# Refining a nanobody against a DUF559 domain-containing protein

The target is a DUF559 domain-containing protein from Alphaproteobacteria.

Target sequence: MSRIAVARRLRRDQTHAEARLWTLVRGRRLADAKFRRQVPIGRYVADFVCLEARLIIEIDGGAHDAEEAQLKDLERTAVLESFGYHLIRFSNGQVLNAPGEVCDVIVATLRAARA

Starting nanobody, numbered sequentially rather than by an antibody scheme: EVQLLESGGGEVQPGGSLRLSCAASGFTFRMKTMSWYRQAPGKQREWVSYINFAGGTSYAESVKGRFTISRDNAKNTLYLQMSSLRAEDTAVYYCAKLAYYNGDFGNERYYDVWGQGTLVTVKP

Predicted complex (target, then binder):
């Protein structure tokens, strides 16, 4: 599979995963939490945010196995946490193939934040 | 400032027990997955156990049934109860904080804060 074809598939999977995650969390469906999309926080734009719980959910496209990408994820996390947020990440595959598990993690994280 | 401080190490006879503690500060402890790692002299650091923010636990095969990880969120403290200790358990034990949930507990590069370690010596 060519690099162009791999990139197109990754972009498509991320779009599907983002839409799927939105359907799981919108309308206070999980633990009565209100999520918003594409929320600016500092110099970053967070994918999904529950402001009440200060919880950020991001979908990681799965192409971030390289050490440099992991270091950027850690820097992004440290900055977002300096604004008082807690961050969790899921892969495209987790959201598309195991949405029940994704919901369980989100609910558990919301409960920990509200304690 | 995020800090982790281990304590409870020492010398023990084979078959003995020790309890390690890790005092955490500077972050919301109850929301983080925490791990113990260990490093024996001349060896690479190896994962021992984790406990996630929901209380789920997992252990390296070499310590299953002998070690128990636990946490006290009210005291911001992580514990490792070690029993049936063997010479091969001799190591410096480290407490580590996972930076964020991502489902990959084995990649130590996602552990962003580490304690200085506490030495456990099991006498031959």
């Amino acid at each position: 599979m060519s690099r162009i074809a791999v990139a197109r598939r990754l972009r498509r999977d991320q779009t599907h995963a983002e839409a799927r995650l939105w359907t799981l969390v919108r309308g206070r469906r999980l633990a009565d939490a209100k999520f918003r999309r594409q929320v600016p926080i500092g110099r970053y734009v967070a994918d999904f945010v529950c402001l009440e719980a200060r919880l950020i959910i991001e979908i990681d496209g799965g192409a971030h196995d390289a050490e440099e990408a992991q270091l950027k994820d850690l820097e992004r996390t440290a900055v977002l946490e300096s604004f008082g947020y807690h961050l969790i990440r899921f892969s495209n595959g987790q959201v598309l193939n195991a949405p029940g598990e994704v919901c369980d993690v989100i609910v558990a994280t919301l409960r920990a934040a509200r304690a | 400032e995020v800090q982790l401080l281990e304590s409870g190490g020492g010398e023990v006879q084979p078959g003995g027990s020790l309890r390690l503690s890790c005092a955490a500060s500077g972050f919301t402890f109850r929301m983080k997955t925490m791990s113990w790692y260990r490093q024996a002299p001349g060896k690479q650091r190896e994962w021992v156990s984790y406990i996630n923010f929901a209380g789920g636990t997992s252990y390296a095969e070499s310590v299953k049934g002998r070690f128990t990880i636990s946490r006290d969120n009210a005291k911001n403290t992580l514990y490792l109860q070690m029993s049936s200790l063997r010479a091969e358990d001799t190591a410096v034990y480290y407490c580590a904080k996972l930076a964020y949930y991502n489902g990959d507990f084995g990649n130590e590069r996602y552990y962003d804060v580490w304690g200085q370690g506490t030495l456990v010596t099991v006498k031959p």

However plausible they look, all structures and binding effects here are computed, not measured.

## CDR2 and the target's C-terminal helix

Phe53Ile with Gly103Asn, compared with the starting nanobody, is predicted to roughly preserve affinity. In CDR2, Phe53 rests on the target's helical Ala108 and Thr109, which the smaller isoleucine only grazes. In CDR3, Asn103 gains contact with target Gln94, while Tyr100 loses its hydrogen bond to target Asp73. Gains and losses may cancel, and the starting nanobody remains the working design.

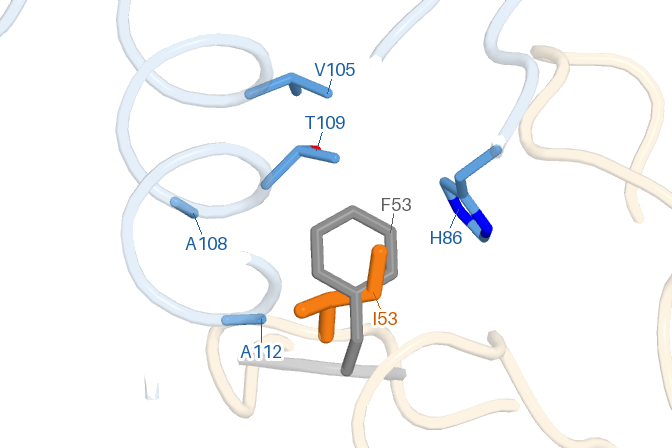
Phe53Ile near target Ala108 and Thr109, with the old side chain gray, the new one orange and target residues blue. The close-ups each come from a single predicted structure, whose polar contacts are dashed; a bond that most other predictions lack is treated as absent in the text.

Next to the working design, the candidate with Phe53Trp and Arg109Lys is predicted to bind worse. The bulky tryptophan leaves target Ala108 and Thr109 for Val105. In CDR3, lysine still touches target Gln70 but lacks arginine's hydrogen bond to it and salt bridge with target Glu67. Either replacement could be responsible.

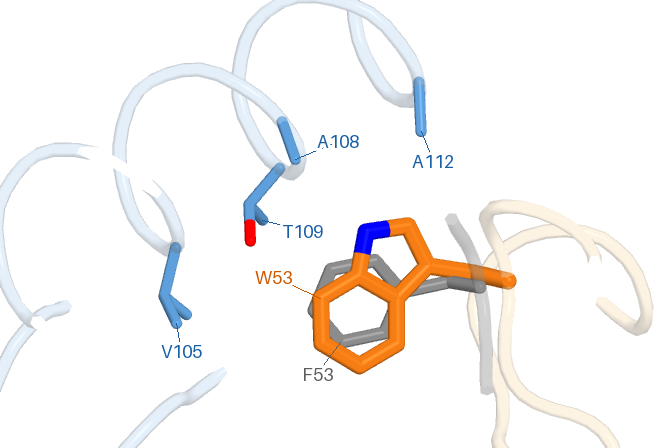
Phe53Trp beside target Val105, Ala108 and Thr109.

## CDR3 and CDR1 along the target's strand

When you put Ala99Gly and Tyr100Val into the binder, predicted affinity falls sharply. Ala99 only skims the target, but Tyr100 lies across target Asp73 and Thr77 on a helix and Leu87 and Arg89 on a strand. Valine has neither the ring's reach nor its hydroxyl, and glycine may loosen the loop. These are inferences from the old contacts, since the candidate cannot be placed reliably on the target.

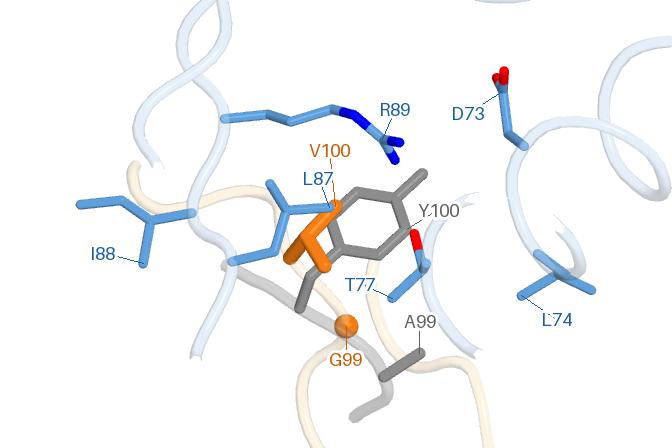
Tyr100Val and Ala99Gly with target Asp73, Thr77, Leu87 and Arg89.

For Tyr100Glu with Tyr101Glu, the computed result is a large loss of binding relative to the working design. Tyr101 normally covers the target's hydrophobic Ile88, Phe90 and Val105, while its backbone hydrogen-bonds to that of target Arg89. No dependable complex emerges, but carboxylates would probably suit neither this greasy patch nor the surroundings of the target's acidic Asp73.

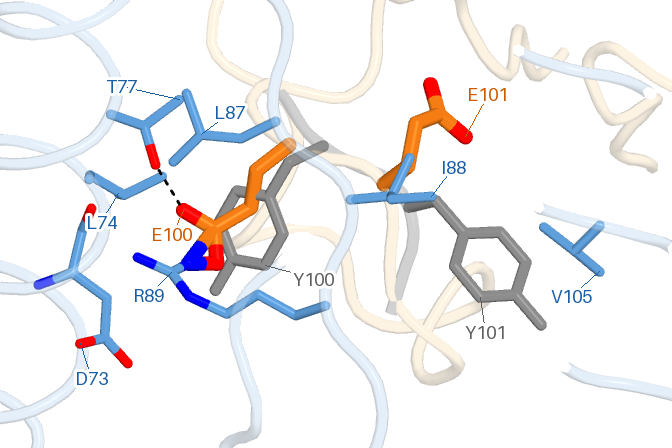
Tyr100Glu and Tyr101Glu with target Asp73, Ile88, Arg89 and Val105.

For this binder, Met31Leu with Tyr110Gly is expected to hinder binding severely. In CDR1, leucine retains methionine's contacts with target His86, Ala112 and Ala113. In CDR3, glycine gives up tyrosine's packing against target Gln70 and adds backbone freedom. That makes Tyr110Gly the likelier cause, although it is not tested alone.

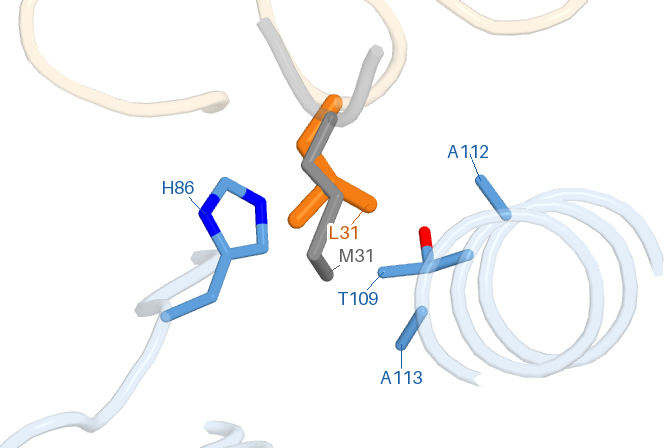
Met31Leu beside target His86, Ala112 and Ala113.

Arg30Tyr with Tyr101Phe, compared with the working design, is predicted to reduce affinity greatly. Arg30 in CDR1 hydrogen-bonds to the backbone of target Ala112 and Ala113, at a helix end where a positive side chain is generally welcome. Phenylalanine preserves the ring at binder position 101 but drops the hydroxyl. With no trustworthy bound structure, the two effects cannot be separated.

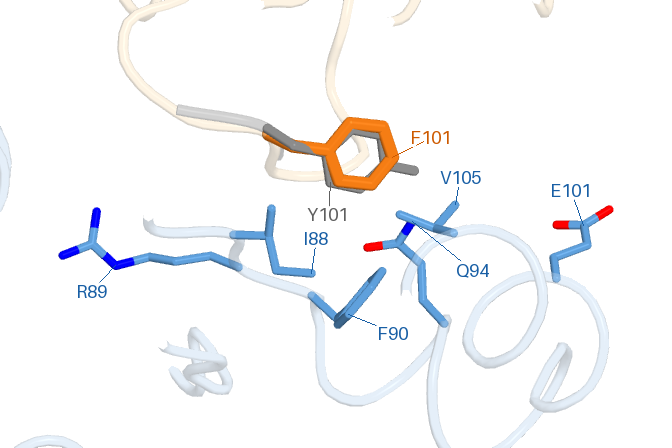
Tyr101Phe with target Ile88, Phe90, Gln94 and Val105.

## The helices flanking the strand

Next to the working design, the candidate with Phe53Ile and Phe105Leu is predicted to bind better. Isoleucine now sits against target Ala108 and Thr109, a reasonable match for a compact hydrophobic side chain, and binder Tyr100 gains contact with target Leu74. Neither residue at CDR3 position 105 touches the target consistently. Since Phe53Ile gives no gain alongside Gly103Asn, its partner seems to matter, perhaps by shaping the loop. Both replacements enter the working design.

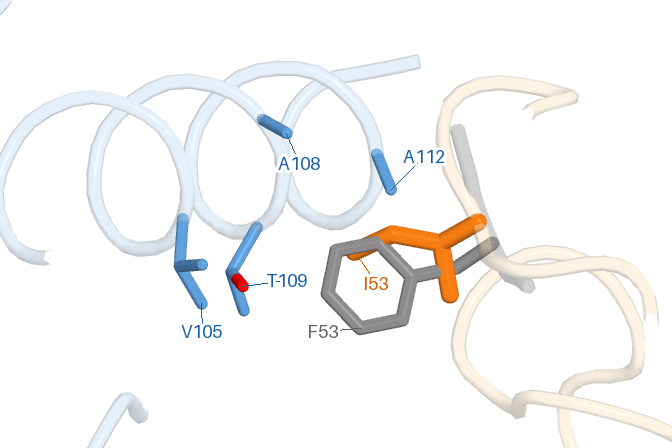
Phe53Ile with target Val105, Ala108, Thr109 and Ala112.

When you put Ala99Arg and Gly106Asp into CDR3, modelled affinity drops steeply. Arginine leans on target Leu74, while binder Tyr100 loses its packing against target Asp73 and Leu74. Asp106, like the glycine before it, finds no lasting partner on the target. The long arginine may disturb its neighbour, though the aspartate could also alter the loop.

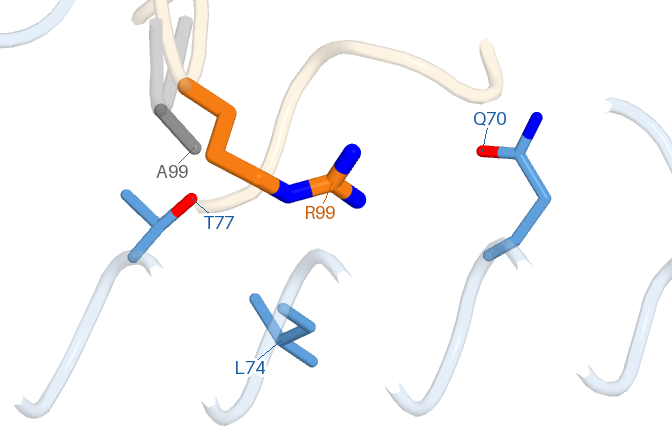
Ala99Arg near target Gln70, Leu74 and Thr77.

Ala54Leu with Tyr100Gln yields a large loss in predicted binding relative to the working design. In CDR2, Leu54 meets target Ala108 more fully than alanine does. Gln100 hydrogen-bonds to target Thr77 but abandons Asp73 and Leu74. Binder Tyr110 picks up a hydrogen bond to target Asp73, yet the new contacts apparently cannot make up for the missing ring, or else leucine crowds CDR2.

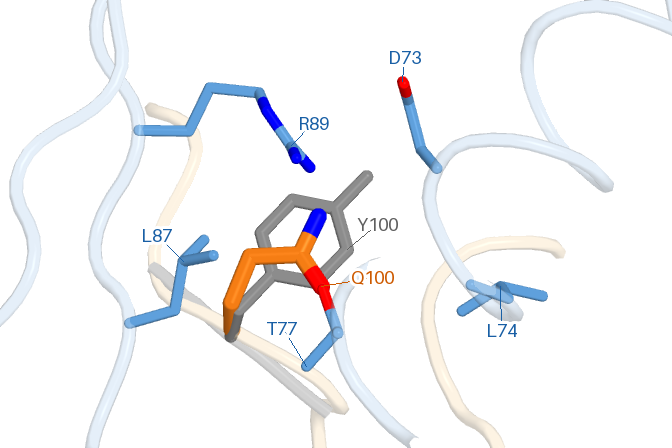
Tyr100Gln among target Asp73, Leu74, Thr77, Leu87 and Arg89.

For this binder, Ile53Phe with Ala99Arg is predicted to hinder binding greatly. The restored phenylalanine touches target Val105, Ala108 and Thr109. Arg99 forms a salt bridge with target Asp73 and a hydrogen bond with Gln70, while binder Tyr100 again loses target Leu74. These mostly attractive contacts do not explain the result, though stripping water from arginine may cost more than its new bonds repay.

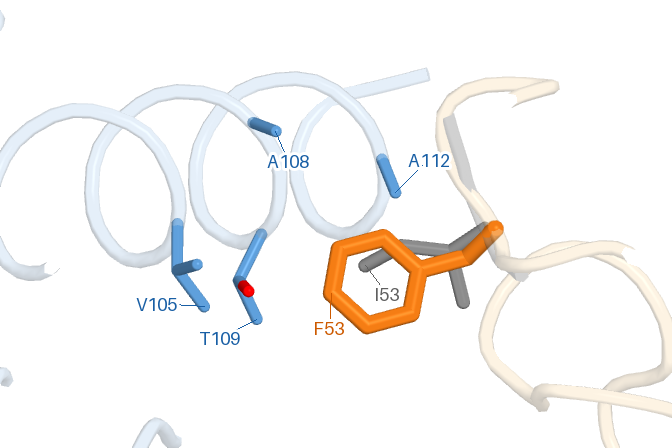
Ile53Phe beside target Val105, Ala108 and Thr109.

## Around the CDR3 tyrosines

Arg30Trp with Tyr100Ser, compared with the working design, is predicted to reduce affinity by a wide margin. The candidate settles into no convincing binding position. Serine is probably too short to span the target's helix and strand as tyrosine does, and tryptophan lacks the charged group that arginine offers to the target's backbone.

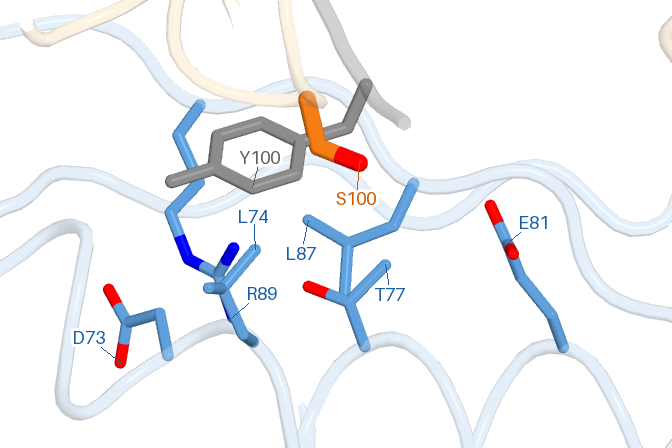
Tyr100Ser with target Asp73, Thr77, Leu87 and Arg89.

Next to the working design, the candidate with Tyr100Met and Tyr101Leu is expected to bind far worse. Its placement is also uncertain. Both new side chains are hydrophobic, so greasiness alone seems insufficient: the surfaces around target Leu87 and Ile88 may need flat rings, hydroxyls or both.

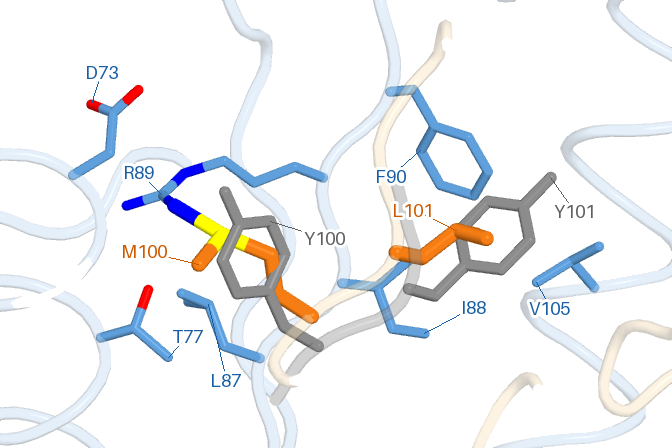
Tyr100Met and Tyr101Leu with target Asp73, Leu87, Ile88 and Phe90.

When you put Arg30His and Tyr100Phe into the binder, computed affinity falls. Histidine keeps a hydrogen bond to the backbone of target Ala112 but loses Ala115. Phenylalanine preserves most of tyrosine's packing but cannot hydrogen-bond to target Asp73, which binder Tyr110 now engages. The loss is milder than in the other candidates that replace Tyr100, suggesting that the ring supplies much of its value.

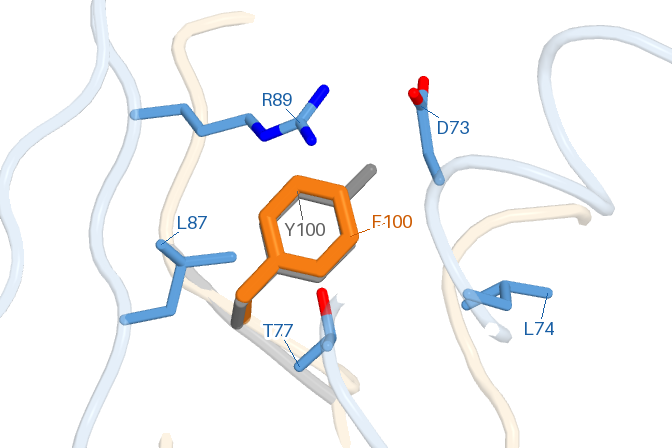
Tyr100Phe among target Asp73, Leu74, Thr77, Leu87 and Arg89.

For Tyr100Arg with Asn102Lys, the modelled result is a large loss of binding relative to the working design. Asn102 only brushes target Arg89 and Gln94, and the new contacts cannot be assigned reliably. Although arginine could in principle pair with target Asp73, the candidate loses a ring and adds positive charges that target Arg89 may repel.

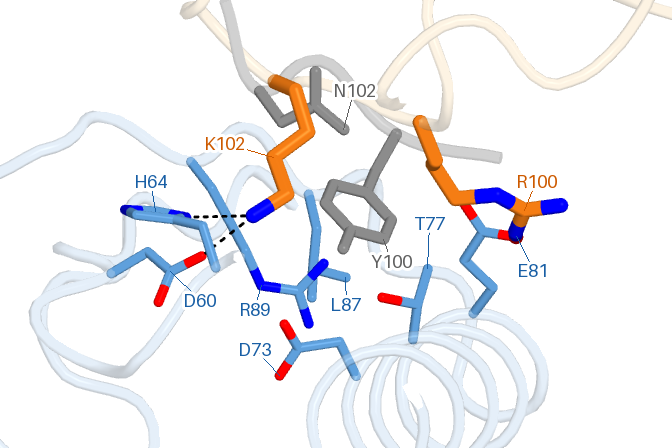
Tyr100Arg and Asn102Lys with target Asp73, Glu81, Leu87 and Arg89.

## The rim of the interface

For this binder, Ile53Ser with Ala99Leu is predicted to hinder binding severely. Small, polar serine would probably forfeit isoleucine's packing against target Ala108 and Thr109. Leucine adds bulk where alanine lightly touches target Leu74, Thr77 and Glu81. Without a credible bound arrangement, this candidate cannot show which replacement matters.

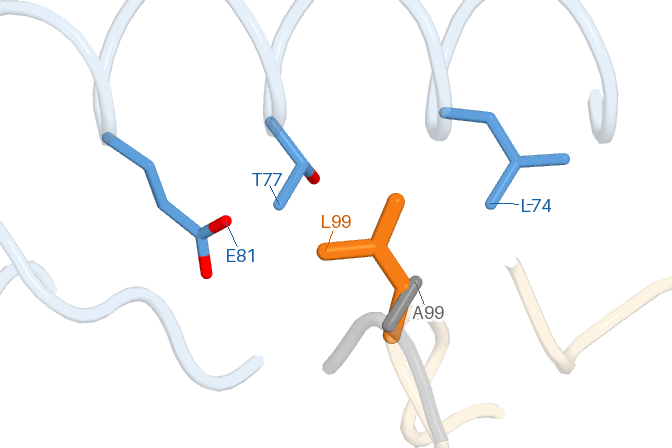
Ala99Leu near target Leu74, Thr77 and Glu81, with the candidate laid onto the earlier design's pose.

Thr33Val with Ala54Gly, compared with the working design, is predicted to enhance affinity. Neither residue at CDR1 position 33 holds a contact with the target, and Gly54 grazes target Ala108 much as alanine does. Elsewhere, binder Arg109 gains a backbone hydrogen bond with target Gln70. The local contacts do not explain the gain, which may reflect how the loops settle. Both replacements are carried forward.

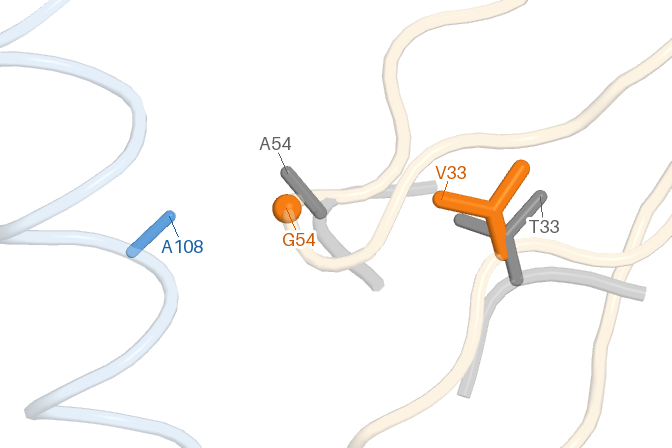
Ala54Gly and Thr33Val with target Ala108.

Next to this working design, the candidate with Ala99Arg and Gly103Asn is predicted to bind far worse. Arginine presses against target Leu74 and Thr77, and asparagine against target Ser91 and Gln94, where the old residues make only glancing contact. Ala99Arg now accompanies a large loss with three different partners, which suggests that a long, charged side chain is poorly suited here.

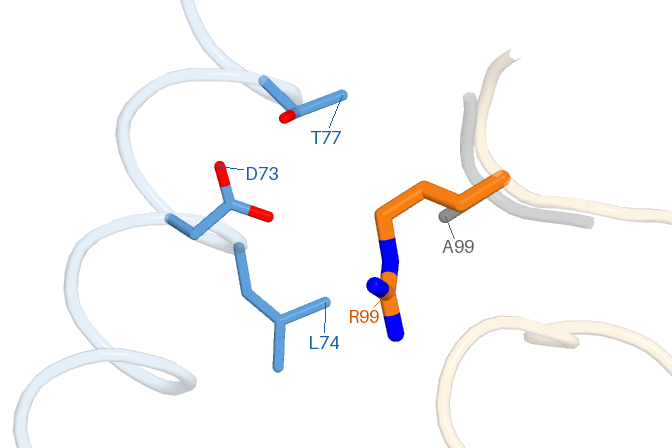
Ala99Arg beside target Asp73, Leu74 and Thr77.

When you put Ala99Leu and Gly106Lys into the binder, predicted affinity rises. Leucine nestles against target Asp73, Leu74 and Thr77, while binder Tyr100 gives up its contact with that threonine. Lys106 makes no persistent target contact. Leucine plausibly fills spare room without burying a charge, and its earlier poor showing may stem from Ile53Ser, though Lys106 or the intervening replacements could also matter. Both replacements are kept.

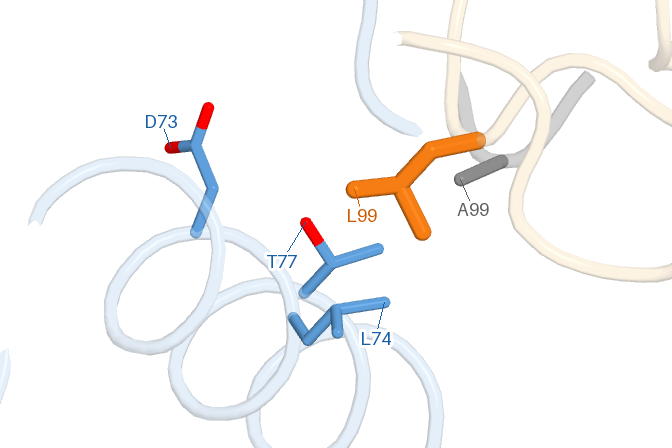
Ala99Leu beside target Asp73, Leu74 and Thr77.

## The whole interface

The best design overall combines Thr33Val, Phe53Ile, Ala54Gly, Ala99Leu, Phe105Leu and Gly106Lys. It is predicted to bind far better than the starting nanobody, and its interface is modelled with confidence.

Final sequence: EVQLLESGGGEVQPGGSLRLSCAASGFTFRMKVMSWYRQAPGKQREWVSYINIGGGTSYAESVKGRFTISRDNAKNTLYLQMSSLRAEDTAVYYCAKLLYYNGDLKNERYYDVWGQGTLVTVKP

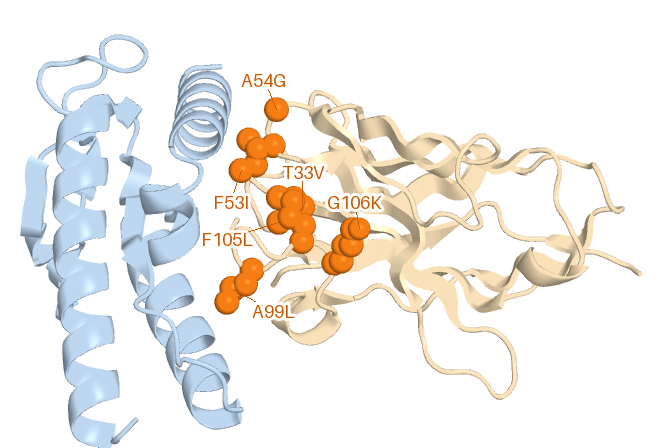
The final complex, with the target pale blue, the binder pale orange and side chains that differ from the start as orange spheres.

The predictions favor a binder built around Tyr100 and Tyr101. In the final model, Tyr100 lies between helix and strand, hydrogen-bonding to target Asp73 and Arg89. Tyr101 covers target Ile88, Phe90 and Val105, pairs with the strand's backbone and hydrogen-bonds to target Gln94. CDR1 adds support, with Thr28 and Met31 against target His86, Arg30 bonded to the backbone of target Ala112, and Lys32 in a salt bridge with target Glu81.

Around that core, the predictions favor medium-sized aliphatic side chains at binder positions 53 and 99 and a small residue at 54. Val33, Leu105 and Lys106 accompany gains without steady target contact, so any contribution from them is probably indirect. Because replacements come in pairs, single-position lessons remain inferences, but the predictions argue against replacing either central tyrosine or Arg30, placing arginine at 99 or serine or tryptophan at 53, and trading Arg109 for lysine or Tyr110 for glycine.